# A minibinder for an HxlR-family regulator, substitution by substitution

Our target was an HxlR-family transcriptional regulator from an unclassified Clostridium.

Target sequence: MDDSNKECNSKNGMGCPVKNTLDIIGGKWKPYIIRILMINEVVRYNELKRQVDGITDMMLSQSLKELEQDNIIKRTQYNVIPPRVEYSLTERGKELSSVMSELSKWGRTQE

Starting binder sequence: PLSPEEALRRFKERARERGLDSSPLTDEDARQILENMRQVAEAMARGTYSAERAEKFVKLLAKFFGIDPELVRIMLEIGRQ

Co-folded model of the target and the binder:
């Protein structure tokens, strides 16, 4: 068998599509940030920090940077006085609505 | 303006009157959506938030919570009061 021709070889049985999803939205904080933006549409940084219990500035900034790099959220800075920075879901991010719904539905039954 | 508790009560009453199932929503989720819909209603009244944008947001929330969009429209209607 020629291992050099295998494009996606999932060890331990995990499929590549599920891993692609988890690489983008997985982790301790990102699902909560996405949920908040889904419900509130547009949110300022300090409000996100207030709503995600236990998150530090370092963890929030890193999570937002990663979500932005993955084109799940967008950062909008308004050059007004005082300056205003807002976060919202991109169209790609909004596509996650049914994914998050199904995860929540399953999770609700696992108590 | 309605208190959060009265808004929640009216939401449940109107949902029941229309035969709609609100049970996927917790009371806390419903309160959060009701407050957001109040803010959307105020922005619409000021002319800074379009009806088209509101309808897209209604559909997004309904999909996210797995509920009938009419439930979210009820919350928006209550937010106008």
């Amino acid at each position: 068998m020629d291992d050099s021709n295998k494009e996606c070889n999932s060890k331990n049985g995990m499929g590549c599509p599920v891993k692609n999803t988890l690489d983008i939205i997985g982790g301790k904080w990102k699902p909560y940030i996405i949920r908040i933006l889904m419900i509130n549409e547009v949110v300022r940084y300090n409000e996100l920090k207030r709503q995600v219990d236990g998150i530090t500035d370092m963890m929030l900034s890193q999570s937002l940077k990663e979500l932005e790099q993955d084109n799940i959220i967008k950062r909008t800075q308004y050059n007004v006085i005082p300056p205003r920075v807002e976060y919202s879901l991109t169209e790609r991010g909004k596509e996650l609505s049914s994914v998050m719904s199904e995860l929540s539905k399953w999770g609700r039954t696992q108590e | 303006p309605l208190s959060p508790e009265e808004a929640l009560r009216r939401f449940k009453e109107r949902a029941r009157e229309r035969g709609l199932d609100s049970s996927p929503l917790t009371d806390e989720d419903a309160r959060q959506i009701l407050e957001n819909m109040r803010q959307v209603a105020e922005a619409m009244a000021r002319g800074t938030y379009s009806a088209e944008r509101a309808e897209k947001f209604v559909k997004l929330l309904a999909k996210f919570f797995g509920i009938d969009p009419e439930l979210v429209r009820i919350m928006l209607e209550i937010g106008r009061q």

Every structure and binding outcome I describe came from computation, and none was measured.

## Around the target's Ile39 and Arg35

Let's begin with L61A, on the binder's third helix, where Leu61 rested against the target's Ile39. Introducing it sharply decreased predicted affinity, and no reliable bound arrangement emerged. Alanine probably left a gap in the hydrophobic packing. The starting design remained the template, my word for the best design so far.

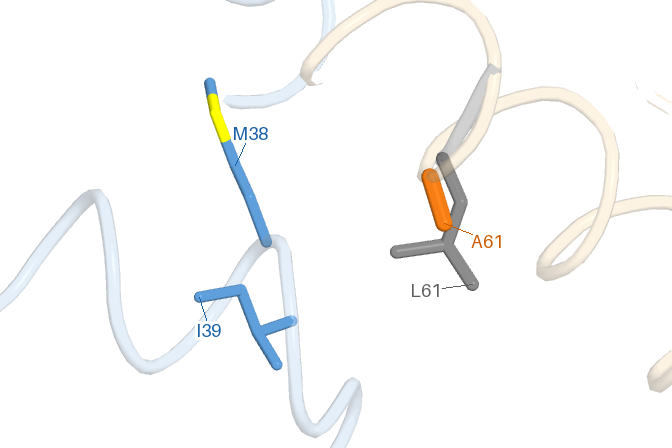
L61A beside target Met38 and Ile39, with the old side chain gray, the new one orange and target residues blue. Only one of the repeated predictions is pictured each time, with dashes for its possible hydrogen bonds; the description keeps to bonds found in a majority of the models.

A turn away, F57M replaced a ring that lay against the target's Ile39 and Glu41. Predicted binding went down. Methionine kept Glu41 but let go of Ile39, and a new contact between Ile39 and the binder's Asn36 apparently did not compensate.

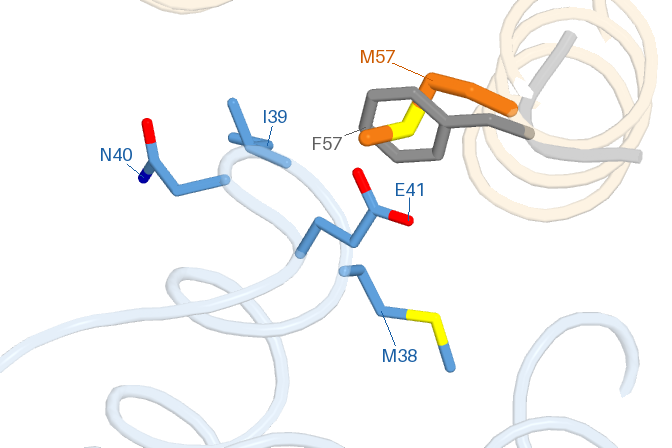
F57M with target Met38, Ile39, Asn40 and Glu41.

On the second helix, D29N changed an aspartate that formed a salt bridge with the target's Arg35. This was a large loss for modelled binding, and the binder could not be placed with confidence. Asparagine is about the same size but neutral, so the charge was probably what mattered.

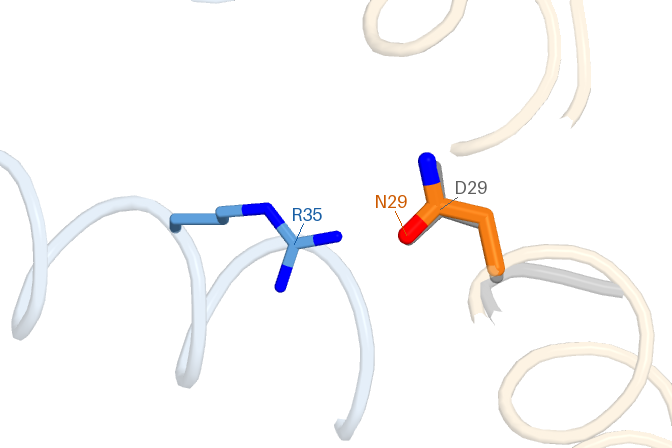
D29N overlaid on the template's pose, near target Arg35.

## The third helix and the target's Lys94 to Ser101

The candidate K63N replaced a lysine lying along the target's Ser97 and Ser98. Swapping it in produced a stronger predicted binder. Asparagine kept both contacts and added a hydrogen bond to Ser97, while its backbone bonded to the target's Ser101. A short amide seemed well suited to these small polar residues, and this candidate became the template.

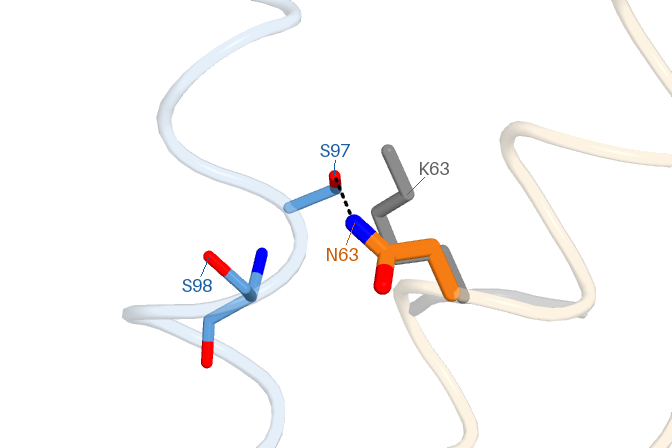
K63N with target Ser97 and Ser98.

Next door came F64V. The binder's Phe64 touched the target's Arg35, Met38, Ile39, Ser97 and Met100, and its backbone hydrogen-bonded to Ser101. Introducing valine left predicted affinity about unchanged, and the template stayed. Yet valine reached only Met38 and Ser97, and the binder's Asp29 lost its salt bridge. The contacts did not explain this tolerance.

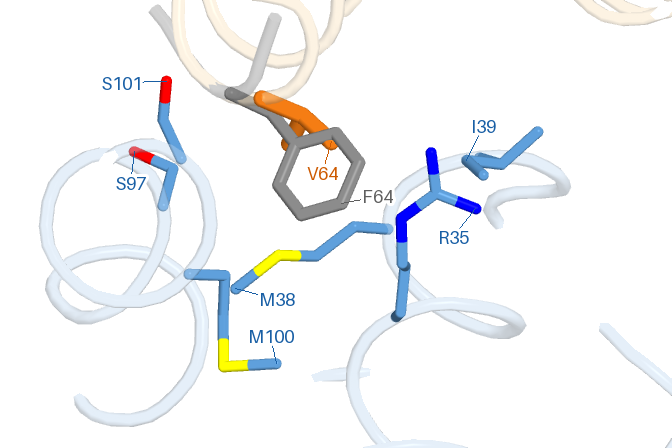
F64V among target Arg35, Met38, Ile39, Ser97, Met100 and Ser101.

L60F enlarged a leucine that sat against the target's Met38 and Lys94. Computed binding went down. The ring kept both partners, but the binder's Asn63 lost its hydrogen bond to the target's Ser97. Perhaps the extra bulk nudged that neighbor out of position.

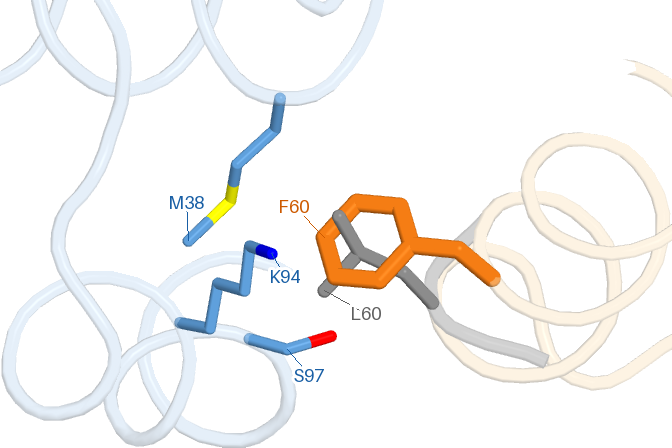
L60F with target Met38, Lys94 and Ser97.

## The target's Ile39 and the Glu41 loop

F65Y added a hydroxyl to a third-helix ring that leaned on the target's Ile39. It was a heavy loss for predicted binding, with no convincing complex. The hydroxyl may have been crowded, or buried without a hydrogen-bonding partner.

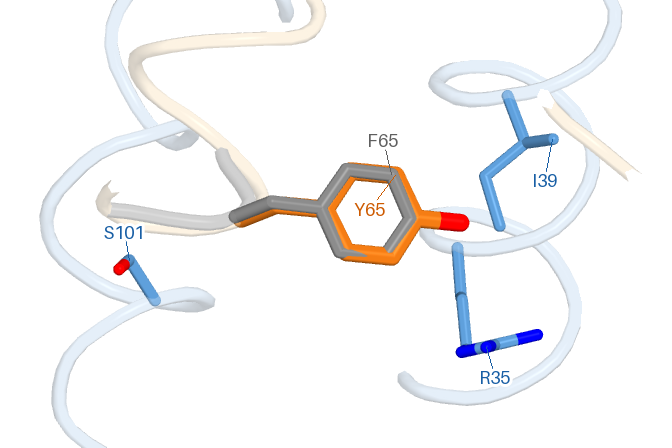
F65Y overlaid on the template's pose, with target Arg35, Ile39 and Ser101.

Earlier in that helix, R53D replaced an arginine salt-bridged to the target's Glu41. The swap left a far weaker predicted binder, whose position on the target was uncertain. Reversing the charge likely turned attraction into repulsion.

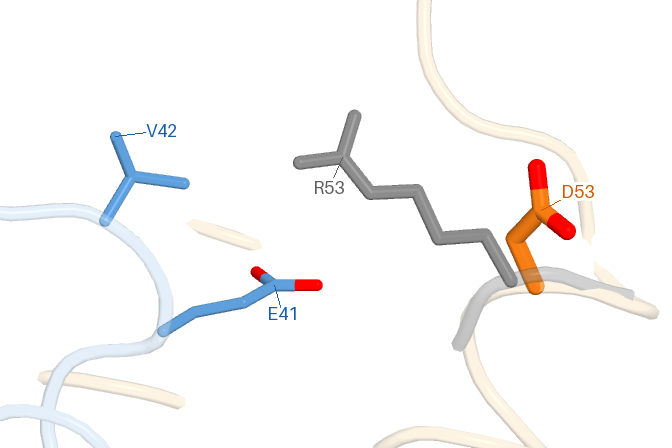
R53D overlaid on the template's pose, near target Glu41 and Val42.

In the binder's preceding loop, Y49M replaced a tyrosine that both touched and hydrogen-bonded to that same glutamate. Modelled affinity decreased steeply, and no dependable pose appeared. Methionine has neither the flat ring nor the hydroxyl, and either could have mattered.

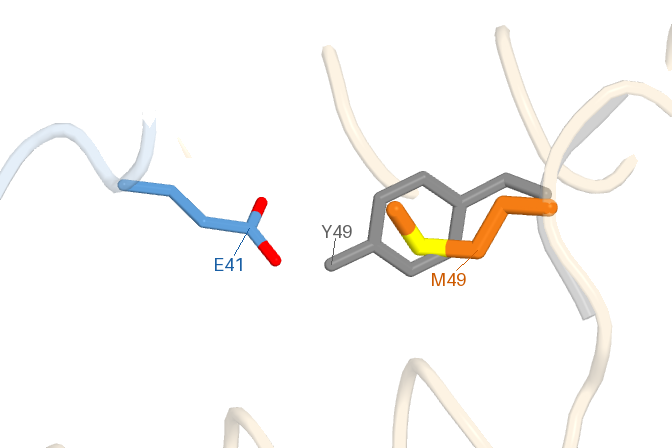
Y49M overlaid on the template's pose, beside target Glu41.

## Across the two target helices

What about F64Y, at the phenylalanine spanning the target's Arg35, Met38 and Ile39 on one side and Ser97 and Met100 on the other? Predicted binding went far down, leaving no trustworthy complex to inspect. Since the smaller valine was tolerated, I would infer that extra length or polarity fitted poorly here.

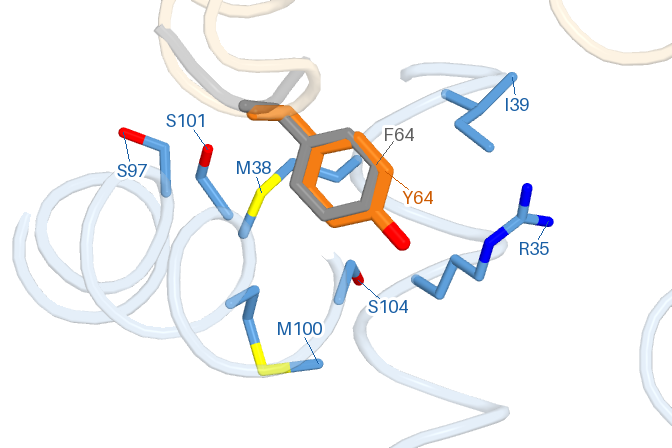
F64Y overlaid on the template's pose, among target residues including Met38, Met100 and Ser104.

N63A trimmed the asparagine that contacted the target's Ser97, Ser98 and Ser101. This was a loss for computed binding. Alanine only grazed those serines, which supported the idea that the amide's reach and hydrogen bonding had been useful.

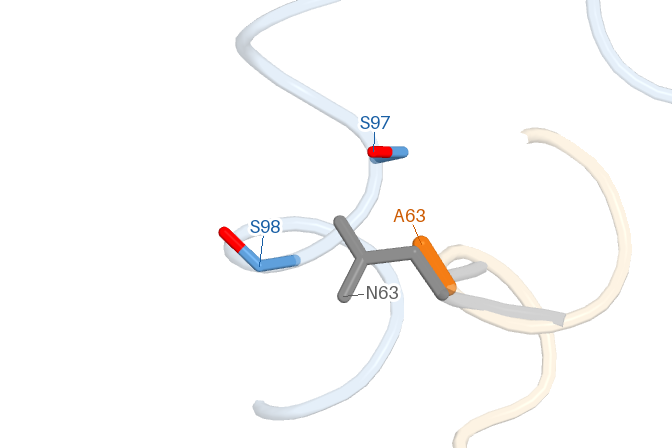
N63A with target Ser97 and Ser98.

F64M put a flexible chain in place of the ring that met the target's Met38, Met100 and their neighbors. The swap gave a much weaker predicted binder with no well-defined placement. So hydrophobicity alone seemed insufficient. Phenylalanine and valine are both less flexible than methionine, and that may have helped them.

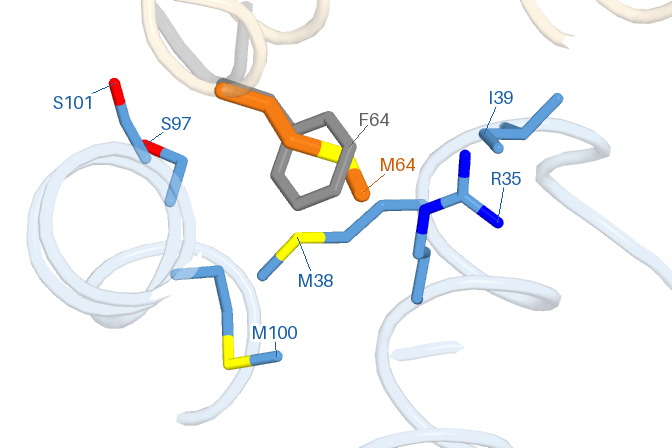
F64M among target Arg35, Met38, Ile39, Ser97, Met100 and Ser101.

## Along the target's Arg35 to Glu41

F57L returned to the third-helix ring lying on the target's Ile39 and Glu41. Introducing leucine decreased predicted affinity. Like methionine, it kept only Glu41. The binder's Phe64 also lost Ile39, while its Asn36 traded a hydrogen bond to the target's Asn40 for contact with Ile39. The binder's Gln32 gained a hydrogen bond to the target's Arg35, but the looser hold around Ile39 seemed to outweigh it.

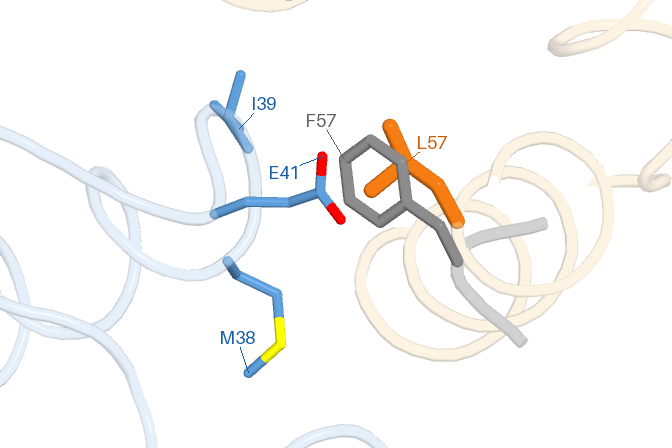
F57L with target Met38, Ile39 and Glu41.

D29Y put an aromatic ring where the binder's aspartate paired with the target's Arg35. Expected binding went down sharply, and the bound arrangement was unresolved. Both a small and a large neutral replacement had now fared badly, again pointing to charge.

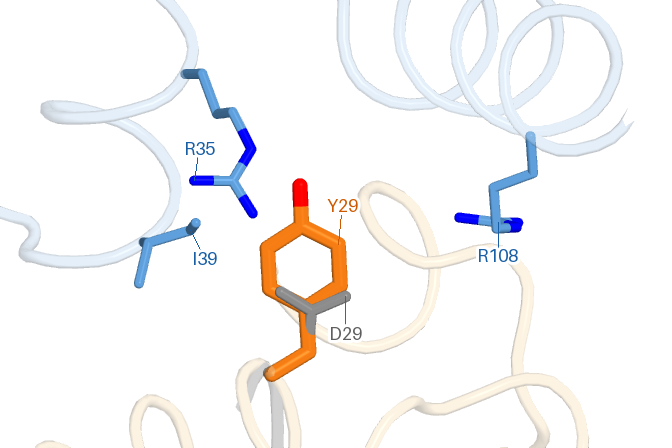
D29Y overlaid on the template's pose, with target Arg35, Ile39 and Arg108.

Farther along the second helix, N36R replaced an asparagine that hydrogen-bonded to the target's Asn40 and Ile39 backbone. This was a large gain for predicted binding. Arginine lay along both residues, bonded to both backbones and formed a salt bridge with the target's Glu41. Elsewhere, the binder's Gln32 gained a hydrogen bond to the target's Arg35, while the binder's Phe64 lost its Ile39 contact and its backbone bond to Ser101. Arginine's reach and positive charge probably drove the gain. The template now carried K63N+N36R.

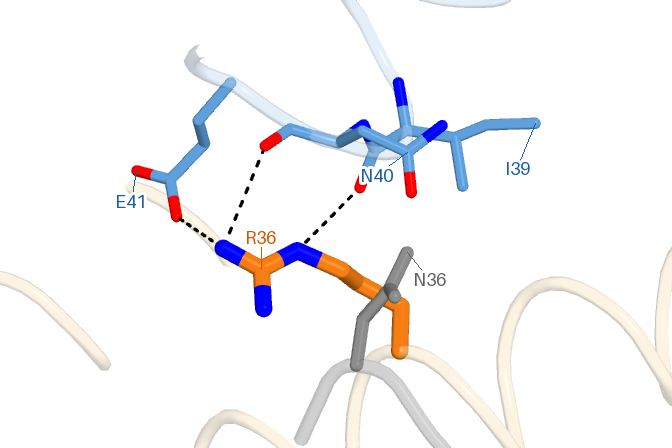
N36R with target Ile39, Asn40 and Glu41.

On that template, F57Q placed an amide where the ring touched the target's Ile39 and Glu41. Swapping it in made a stronger predicted binder. Glutamine stayed against Glu41 and hydrogen-bonded to the target's backbone at Met38 and Ile39. Notice the contrast with methionine and leucine, which had lost Ile39: glutamine apparently held it by polar means instead. Those candidates lacked the binder's Arg36, though, so the comparison was imperfect. F57Q joined the template.

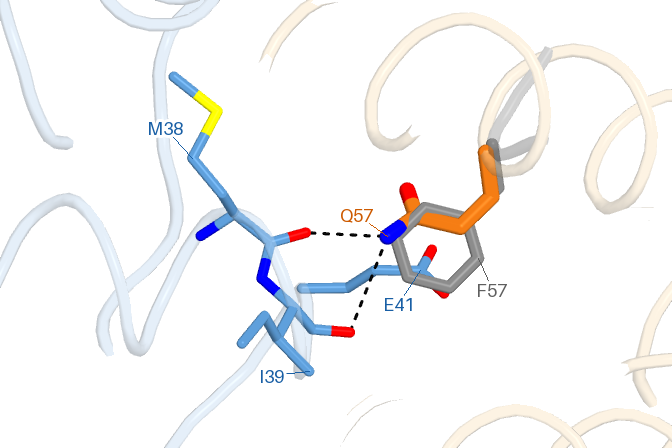
F57Q with target Met38, Ile39 and Glu41.

F64Q made the same exchange at the ring that now touched the target's Arg35, Met38, Ser97 and Met100. Introducing it greatly decreased modelled affinity, and no credible pose remained. A flexible polar side chain near those methionines probably paid for shedding water and gained little in return.

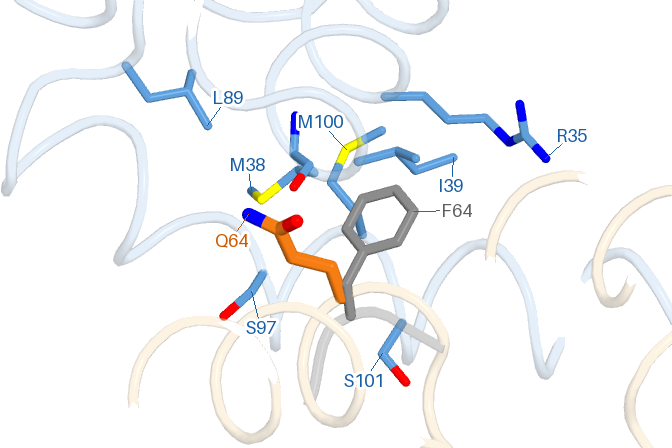
F64Q overlaid on the template's pose, among target residues including Arg35, Met38, Ser97 and Met100.

## The whole interface

The best design carried N36R+F57Q+K63N. It was predicted to bind far better than the starting design, with a confidently modelled interface.

Final binder sequence: PLSPEEALRRFKERARERGLDSSPLTDEDARQILERMRQVAEAMARGTYSAERAEKQVKLLANFFGIDPELVRIMLEIGRQ

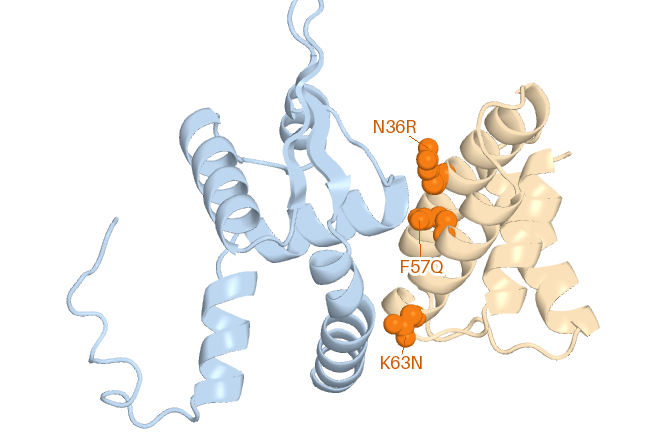
The final complex, with the target pale blue, the binder pale orange and the side chains of N36R+F57Q+K63N as orange spheres.

So what did the predictions favor in a binder? Around the target's Glu41, they favored arginines at binder positions 36 and 53 and a hydrogen-bonding tyrosine at 49. Opposite the target's Arg35, they favored a negative charge at 29.

The target's Ile39 called for both kinds of chemistry: hydrophobic cover from the binder's Leu61 and Phe65, and a partner for its backbone in the binder's Gln57. The target's serines suited a short amide at 63, and its Met38 suited leucine at 60 and phenylalanine at 64, where valine was the only tested replacement to hold level.

The predictions argued against removing or reversing the binder's charges at 29 and 53, shrinking 61 or 63 to alanine, enlarging 60, or adding hydroxyls to the rings at 64 and 65. They also disfavored methionine at 49, 57 or 64, leucine at 57 and glutamine at 64. Trading a ring for an amide was favored where the target's backbone offered hydrogen bonds in return.